# Designing a minibinder for a bacterial HEPN domain

How can a small protein hold a mostly helical surface where greasy side chains lie among glutamines and charged groups? It must cover the nonpolar atoms without stranding polar ones away from water. That is the problem posed by this site on a bacterial HEPN domain-containing protein. The structures here are computed, as is every judgment that a mutation raises, lowers or preserves binding; nothing is measured.

Target: MNEIYKISEAKFFVARMEESVHDREAFRYYLSAFLAAARSVTKYAQEESSSKGRQQWYLQSIVGNDVLRHGTHAGGVRHRFADWPESEDPIGSKQRHSKSLIGLSQRYIEELEKFVQRGMKEGILSG

Starting binder: MSRLARDLRAQGISLDSLDESEQNRASQLYEVLLERDGEGRSPAEMVGIAIVFMRDLGLDLPVTEEQERAVDEAEARYRASQ

Computed backbone of the complex, before any changes:
């Protein structure tokens, strides 16, 4: 499985989240699918880095980036989505909350792209 | 004995709940944290920070209720400094 393909999958589900802001159930399904795809990026990167003896590079990358660190673990991701690096948006409107989650998801994708590109430039990740 | 194991032992905490692979990953994480965040912090504070990061990365290390308060204090100071 390729890190770039999982980033593309995550982007697909964010687009579905955007289309579903007025459909709570569909939005939640697409959010769940997005998180699974996004976490797979760092999971594969960890496995690939480890297989090449570059686990330290992976850890330095994740520790130094709160967005990536909070996104890496399933329990942490679901919990941390409300504690994302920007202020947690209080639940007052489903549409406002959904737009906040979309913004966080897009920020996660941006950081994943930078991380994968850096790993490819350094010859660690195949992309 | 890794630096993490030594510093944890000074706080009464062992790595025995983790397998060898997990202990190696935790030790590598600690070295990264020491390099990035260790200046001006005691080993006791750095252990608390390490436990927080270990949890975030799926390396859960059980601690006593009293130790949990110390971890919470270290986390609070760390977040305030960011």
């Amino acid at each position: 499985m390729n890190e770039i393909y999982k980033i593309s999958e995550a982007k697909f589900f964010v687009a579905r989240m955007e289309e579903s802001v007025h459909d709570r159930e569909a939005f939640r399904y697409y959010l769940s699918a997005f998180l699974a795809a996004a976490r797979s990026v760092t999971k594969y990167a960890q496995e690939e880095s480890s297989s090449k003896g570059r686990q330290q590079w992976y850890l330095q990358s994740i520790v130094g980036n709160d967005v990536l660190r909070h996104g890496t673990h399933a329990g942490g991701v679901r919990h941390r989505f409300a504690d994302w690096p920007e202020s947690e948006d209080p639940i007052g409107s489903k549409q406002r909350h959904s737009k906040s989650l979309i913004g966080l998801s897009q920020r996660y994708i941006e950081e994943l792209e930078k991380f994968v590109q850096r790993g490819m430039k350094e010859g660690i990740l195949s992309g | 004995m890794s630096r993490l194991a030594r510093d944890l032992r000074a706080q009464g905490i062992s790595l025995d709940s983790l397998d060898e692979s997990e202990q190696n990953r935790a030790s590598q994480l600690y070295e990264v944290l020491l390099e990035r965040d260790g200046e001006g912090r005691s080993p006791a504070e750095m252990v608390g920070i390490a436990i927080v990061f270990m949890r975030d990365l799926g390396l859960d290390l059980p601690v006593t209720e009293e130790q949990e308060r110390a971890v919470d204090e270290a986390e609070a100071r760390y977040r305030a400094s960011q």

At the outset, binder V32 rests against target Q56, Q60 and V63, and binder R36 also meets V63. Binder F53 lies across target V63 and R69, while binder D56 forms a salt bridge with R69. Every mutation is in the binder, and each design is compared with the parent sequence, the best one so far.

## 1. Q28E and F53W

With Q28E and F53W in place, predicted binding is weaker than for the parent sequence. In the parent, Q28 on helix 2 grazes target Q55, Q56 and L59, and F53 on helix 3 covers V63 and R69. The variant cannot be placed reliably, so either the added charge or the larger ring could be responsible.

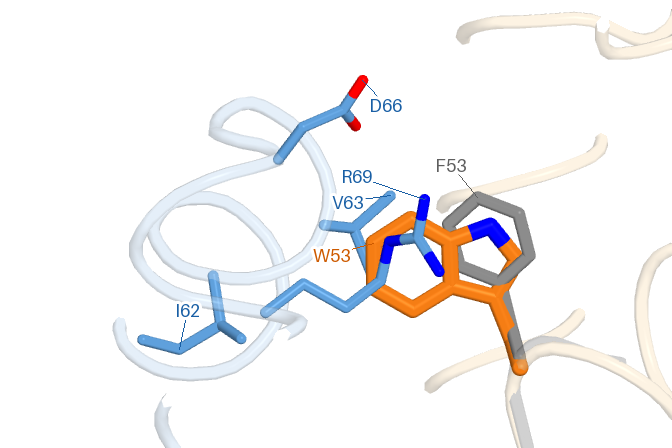
F53W, overlaid on the parent's pose near target V63 and R69, with the old side chain gray, the new one orange and target residues blue. These views use one predicted model apiece and draw its polar contacts as dashes; a bond that most other predictions lack is treated as absent in the text.

## 2. E75Y

The E75Y variant shows better predicted binding. On helix 4, glutamate makes no lasting target contact, whereas tyrosine hydrogen-bonds to target R69. Its ring probably holds the hydroxyl where the arginine can reach it. Y75 joins the parent sequence.

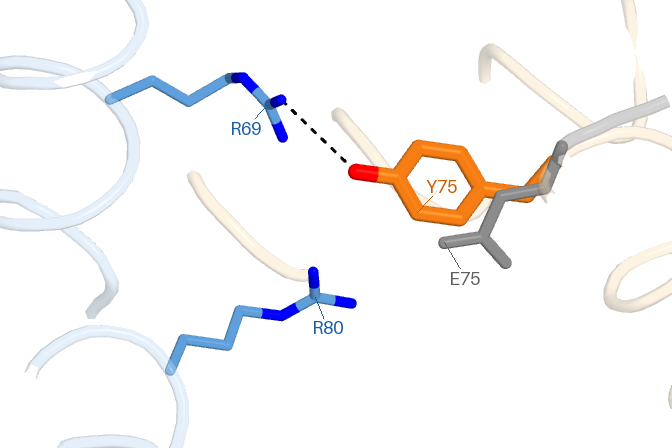
E75Y with target R69 and R80.

## 3. D56Q

All told, the D56Q variant is expected to bind more weakly. On helix 3, aspartate touches target H73 and pairs its charge with R69. Neutral glutamine offers R69 a hydrogen bond instead and leaves H73; binder Y75 also loses its bond to R69. The charge seems to matter, so D56 stays.

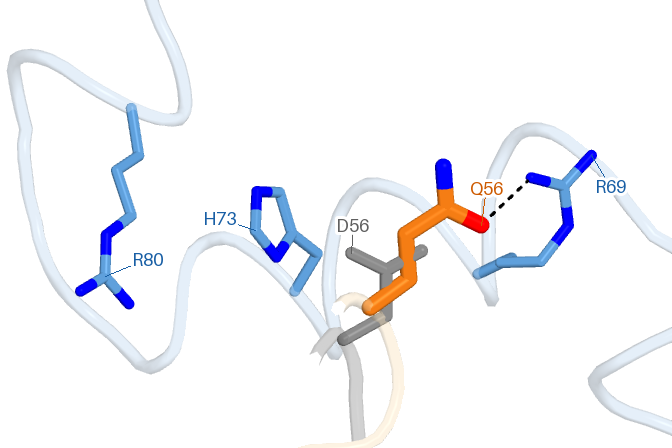
D56Q with target R69, H73 and R80.

## 4. R25M and V52A

The affinity of the R25M, V52A variant is estimated to be higher than the parent's. On helix 2, arginine only brushes target Q46 and L59, but methionine settles against Q46, Q55 and L59. A flexible, uncharged chain plausibly suits this partly greasy patch. Position 52 on helix 3 has no stable contact either way, though its contribution cannot be excluded. Both mutations carry forward.

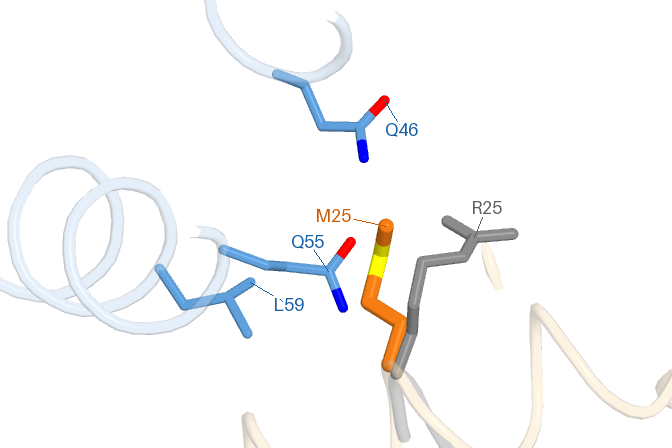
R25M with target Q46, Q55 and L59.

## 5. N24D and D72N

With N24D and D72N, computed binding comes out stronger than for the parent. Position 24 on helix 2 skims target Q55 before and after, and position 72 on helix 4 makes no persistent contact. Elsewhere, binder R79 gains a salt bridge with target D66, while approaching the like-charged R69. Any benefit may therefore be indirect. Both are kept.

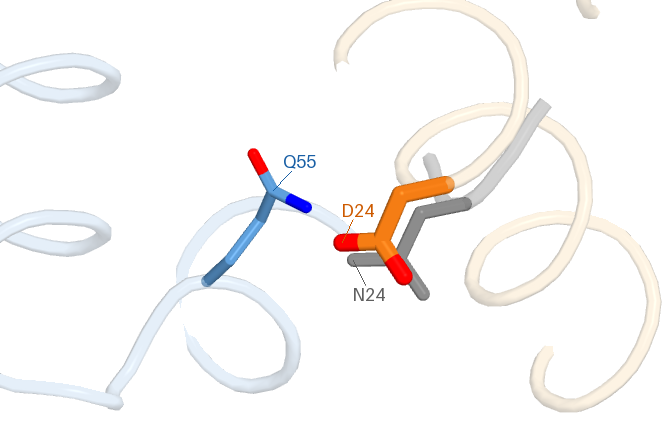
N24D with target Q55.

## 6. L33I and D56P

With L33I and D56P in place, modelled binding is far weaker. I33 on helix 2 meets target V63 more fully than leucine does. Proline at 56 touches H73 but gives up the R69 salt bridge and a backbone hydrogen bond with H73. Proline has neither a charge nor a backbone NH, making it the likelier cause.

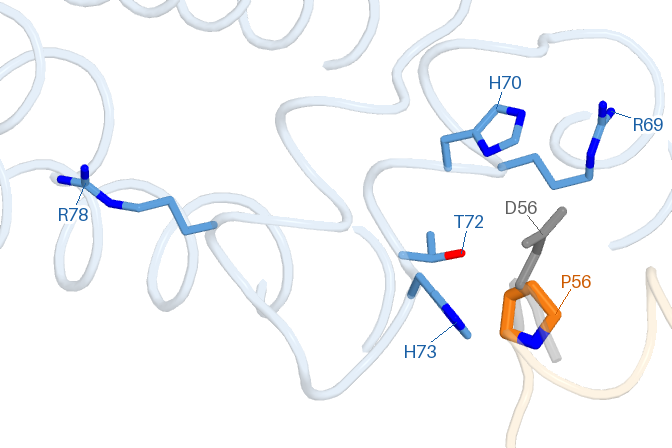
D56P with target R69, H70 and H73.

## 7. R55Y and L57I

The R55Y, L57I variant shows poorer predicted binding. Both positions are on helix 3. R55 grazes target H73, and Y55 makes a hydrogen bond to it involving the backbone. Position 57 lightly touches L59, I62 and T72 with either side chain. These contacts do not explain the decline.

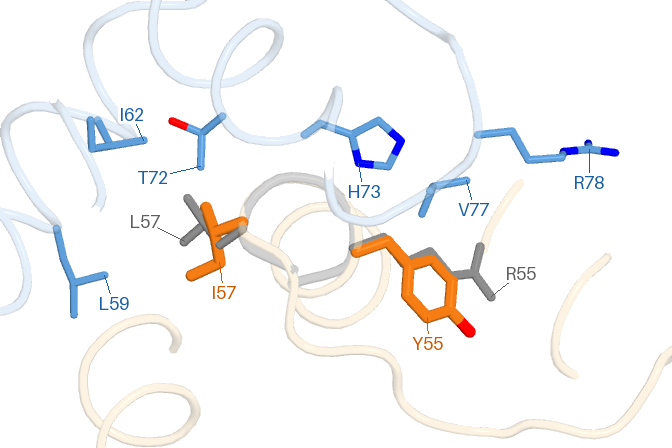
R55Y and L57I with target L59, I62, T72 and H73.

## 8. V32I and A52T

All told, the V32I, A52T variant is predicted to bind more strongly. On helix 2, isoleucine keeps valine's contacts with target Q60 and V63 and exchanges Q56 for L59, perhaps a better match for its extra carbon. T52 just reaches target R80, unlike alanine, while binder Q28 eases away from Q55. Both mutations enter the parent sequence, with their shares unresolved.

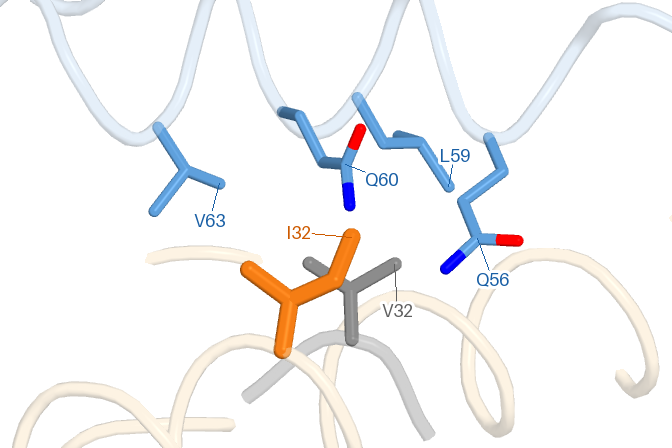
V32I with target Q56, L59, Q60 and V63.

## 9. Q28R and F53L

The affinity of the Q28R, F53L variant is estimated to be far below the parent's. No trustworthy complex emerges. Leucine may cover target V63 and R69 less well than a flat ring, or a charge may be unwelcome near Q55, Q56 and L59. As in design 1, the two positions cannot be separated.

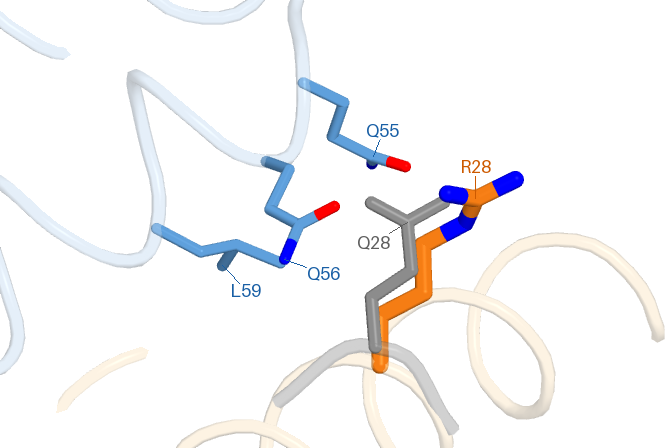
Q28R with target Q55, Q56 and L59.

## 10. M25N and L29M

With M25N and L29M, predicted binding comes out much weaker. Asparagine hydrogen-bonds to target Q55 but abandons methionine's spread over Q46, Q55 and L59, probably a poor trade. Position 29 on helix 2 still only skims L59 and V63. Binder Q28 gains contact with L59, while binder D56 loses a salt bridge that the parent makes with target R80.

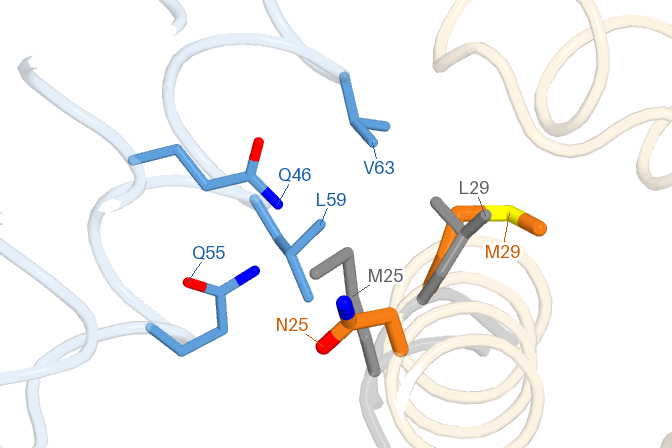
M25N and L29M with target Q46, Q55, L59 and V63.

## 11. D7E and S17D

With D7E and S17D in place, computed binding is about the same as for the parent. Neither position 7 on helix 1 nor position 17 in a loop engages the target, before or after, which fits the outcome. The parent sequence stands.

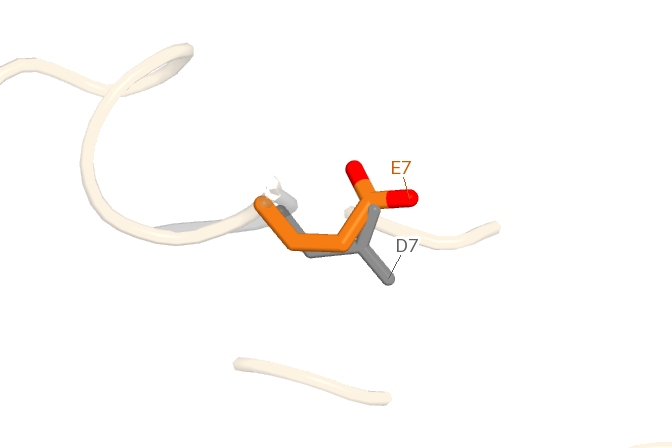
D7E, with no target residue close enough to draw.

## 12. D24N and L57N

The D24N, L57N variant shows much poorer predicted binding. Restoring N24 removes a faint contact with target Q55. In this parent L57 sits against target I62, whereas asparagine only brushes I62 and L59, and the bridge from binder D56 to R80 disappears. A polar amide likely suits these hydrocarbon neighbors poorly, though the reversal at 24 may contribute.

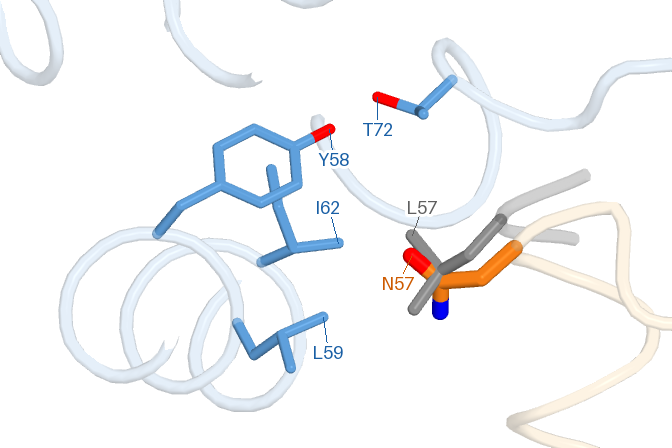
L57N with target L59 and I62.

## 13. R36K and Y75F

All told, the R36K, Y75F variant is expected to bind far more weakly. R36 on helix 2 lies against target V63 and hydrogen-bonds to its backbone; the shorter lysine scarcely reaches it. Phenylalanine lacks the hydroxyl of Y75 and loses R69. Each seemingly conservative mutation removes a hydrogen bond, and either loss could matter.

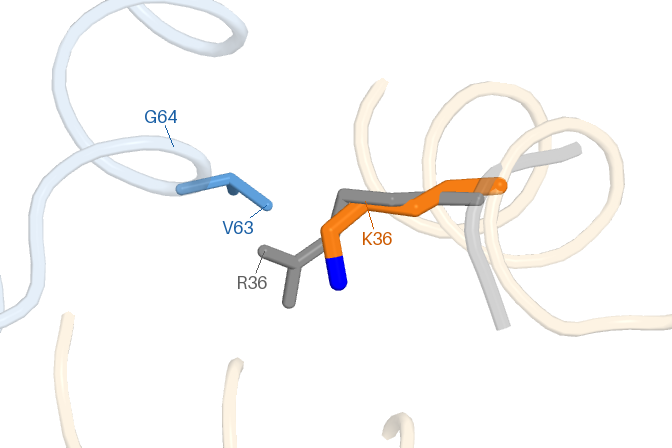
R36K with target V63 and G64.

## 14. Q28H

The Q28H variant's affinity is estimated to be far lower than the parent's. Glutamine lightly touches target Q55, Q56 and L59; histidine hydrogen-bonds to Q55, and binder I32 gains contact with Q56. These gains leave the drop unexplained, but this lone mutation shows that a position at the edge can be sensitive.

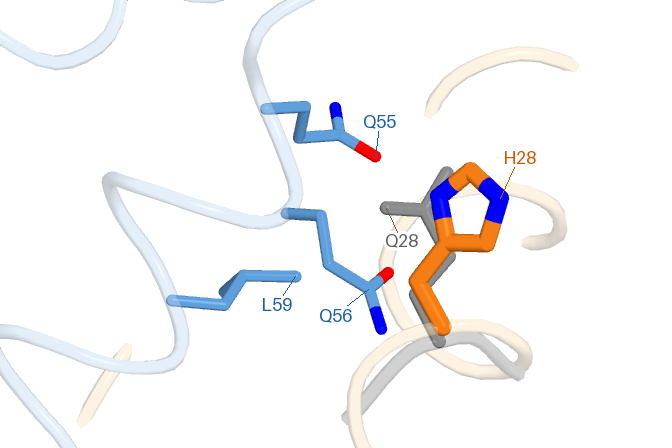
Q28H with target Q55, Q56 and L59.

## 15. M25I and L57I

With M25I and L57I, modelled binding comes out far weaker. I25 keeps target L59 but loses Q46 and Q55. I57 only grazes L59, I62 and T72, replacing leucine's firmer contact with I62, while binder I32 picks up Q56. Both replacements are hydrophobic, so reach and branching probably matter too.

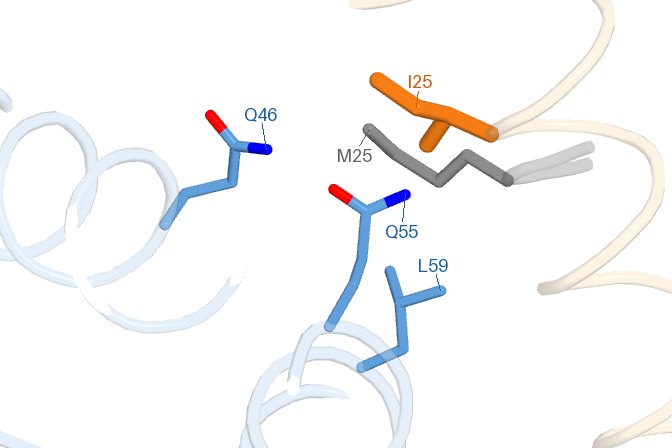
M25I with target Q46, Q55 and L59.

## 16. L57Y

With L57Y in place, predicted binding is far weaker than for the parent. Leucine fits against target I62, but the tyrosine variant yields no dependable binding geometry. Together with the isoleucine and asparagine designs, this suggests a spot selective for leucine's size and shape.

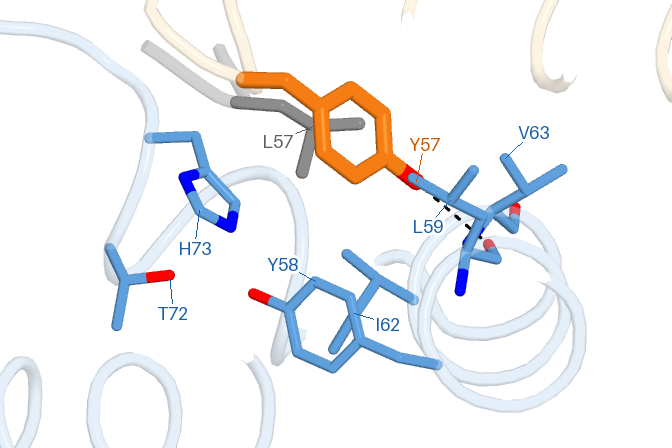
L57Y with target Y58, L59, I62 and T72.

## The resulting binder

Design 8 is the best overall, with a confidently modelled interface and far better predicted binding than the start. It carries N24D, R25M, V32I, V52T, D72N and E75Y.

Final sequence: MSRLARDLRAQGISLDSLDESEQDMASQLYEILLERDGEGRSPAEMVGIAITFMRDLGLDLPVTEEQERAVNEAYARYRASQ

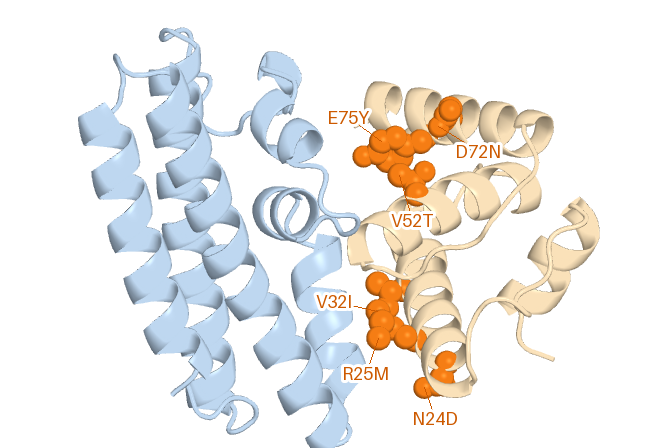
The final complex, with the target pale blue, the binder pale orange and side chains that differ from the start as orange spheres.

## What this target wants

The predictions favor well-fitted nonpolar side chains over target L59, I62 and V63: long, flexible M25, branched I32, aromatic F53 and leucine at 57. Binder R36 adds a hydrogen bond to the V63 backbone.

Around target R69, they favor an acid and a hydroxyl. Binder D56 bridges R69 and R80 and hydrogen-bonds to H73 and the A74 backbone, while Y75 also engages R69. Nearby, binder R79 pairs with target D66. Single mutations support D56, L57, Y75 and the peripheral Q28; the other preferences rest on paired mutations or contacts alone.

The predictions argue against neutralizing position 56, shortening 25, or replacing Q28 or L57. They also caution against trusting a mutation because it looks conservative or adds a hydrogen bond, since both kinds appear in designs computed to bind more weakly.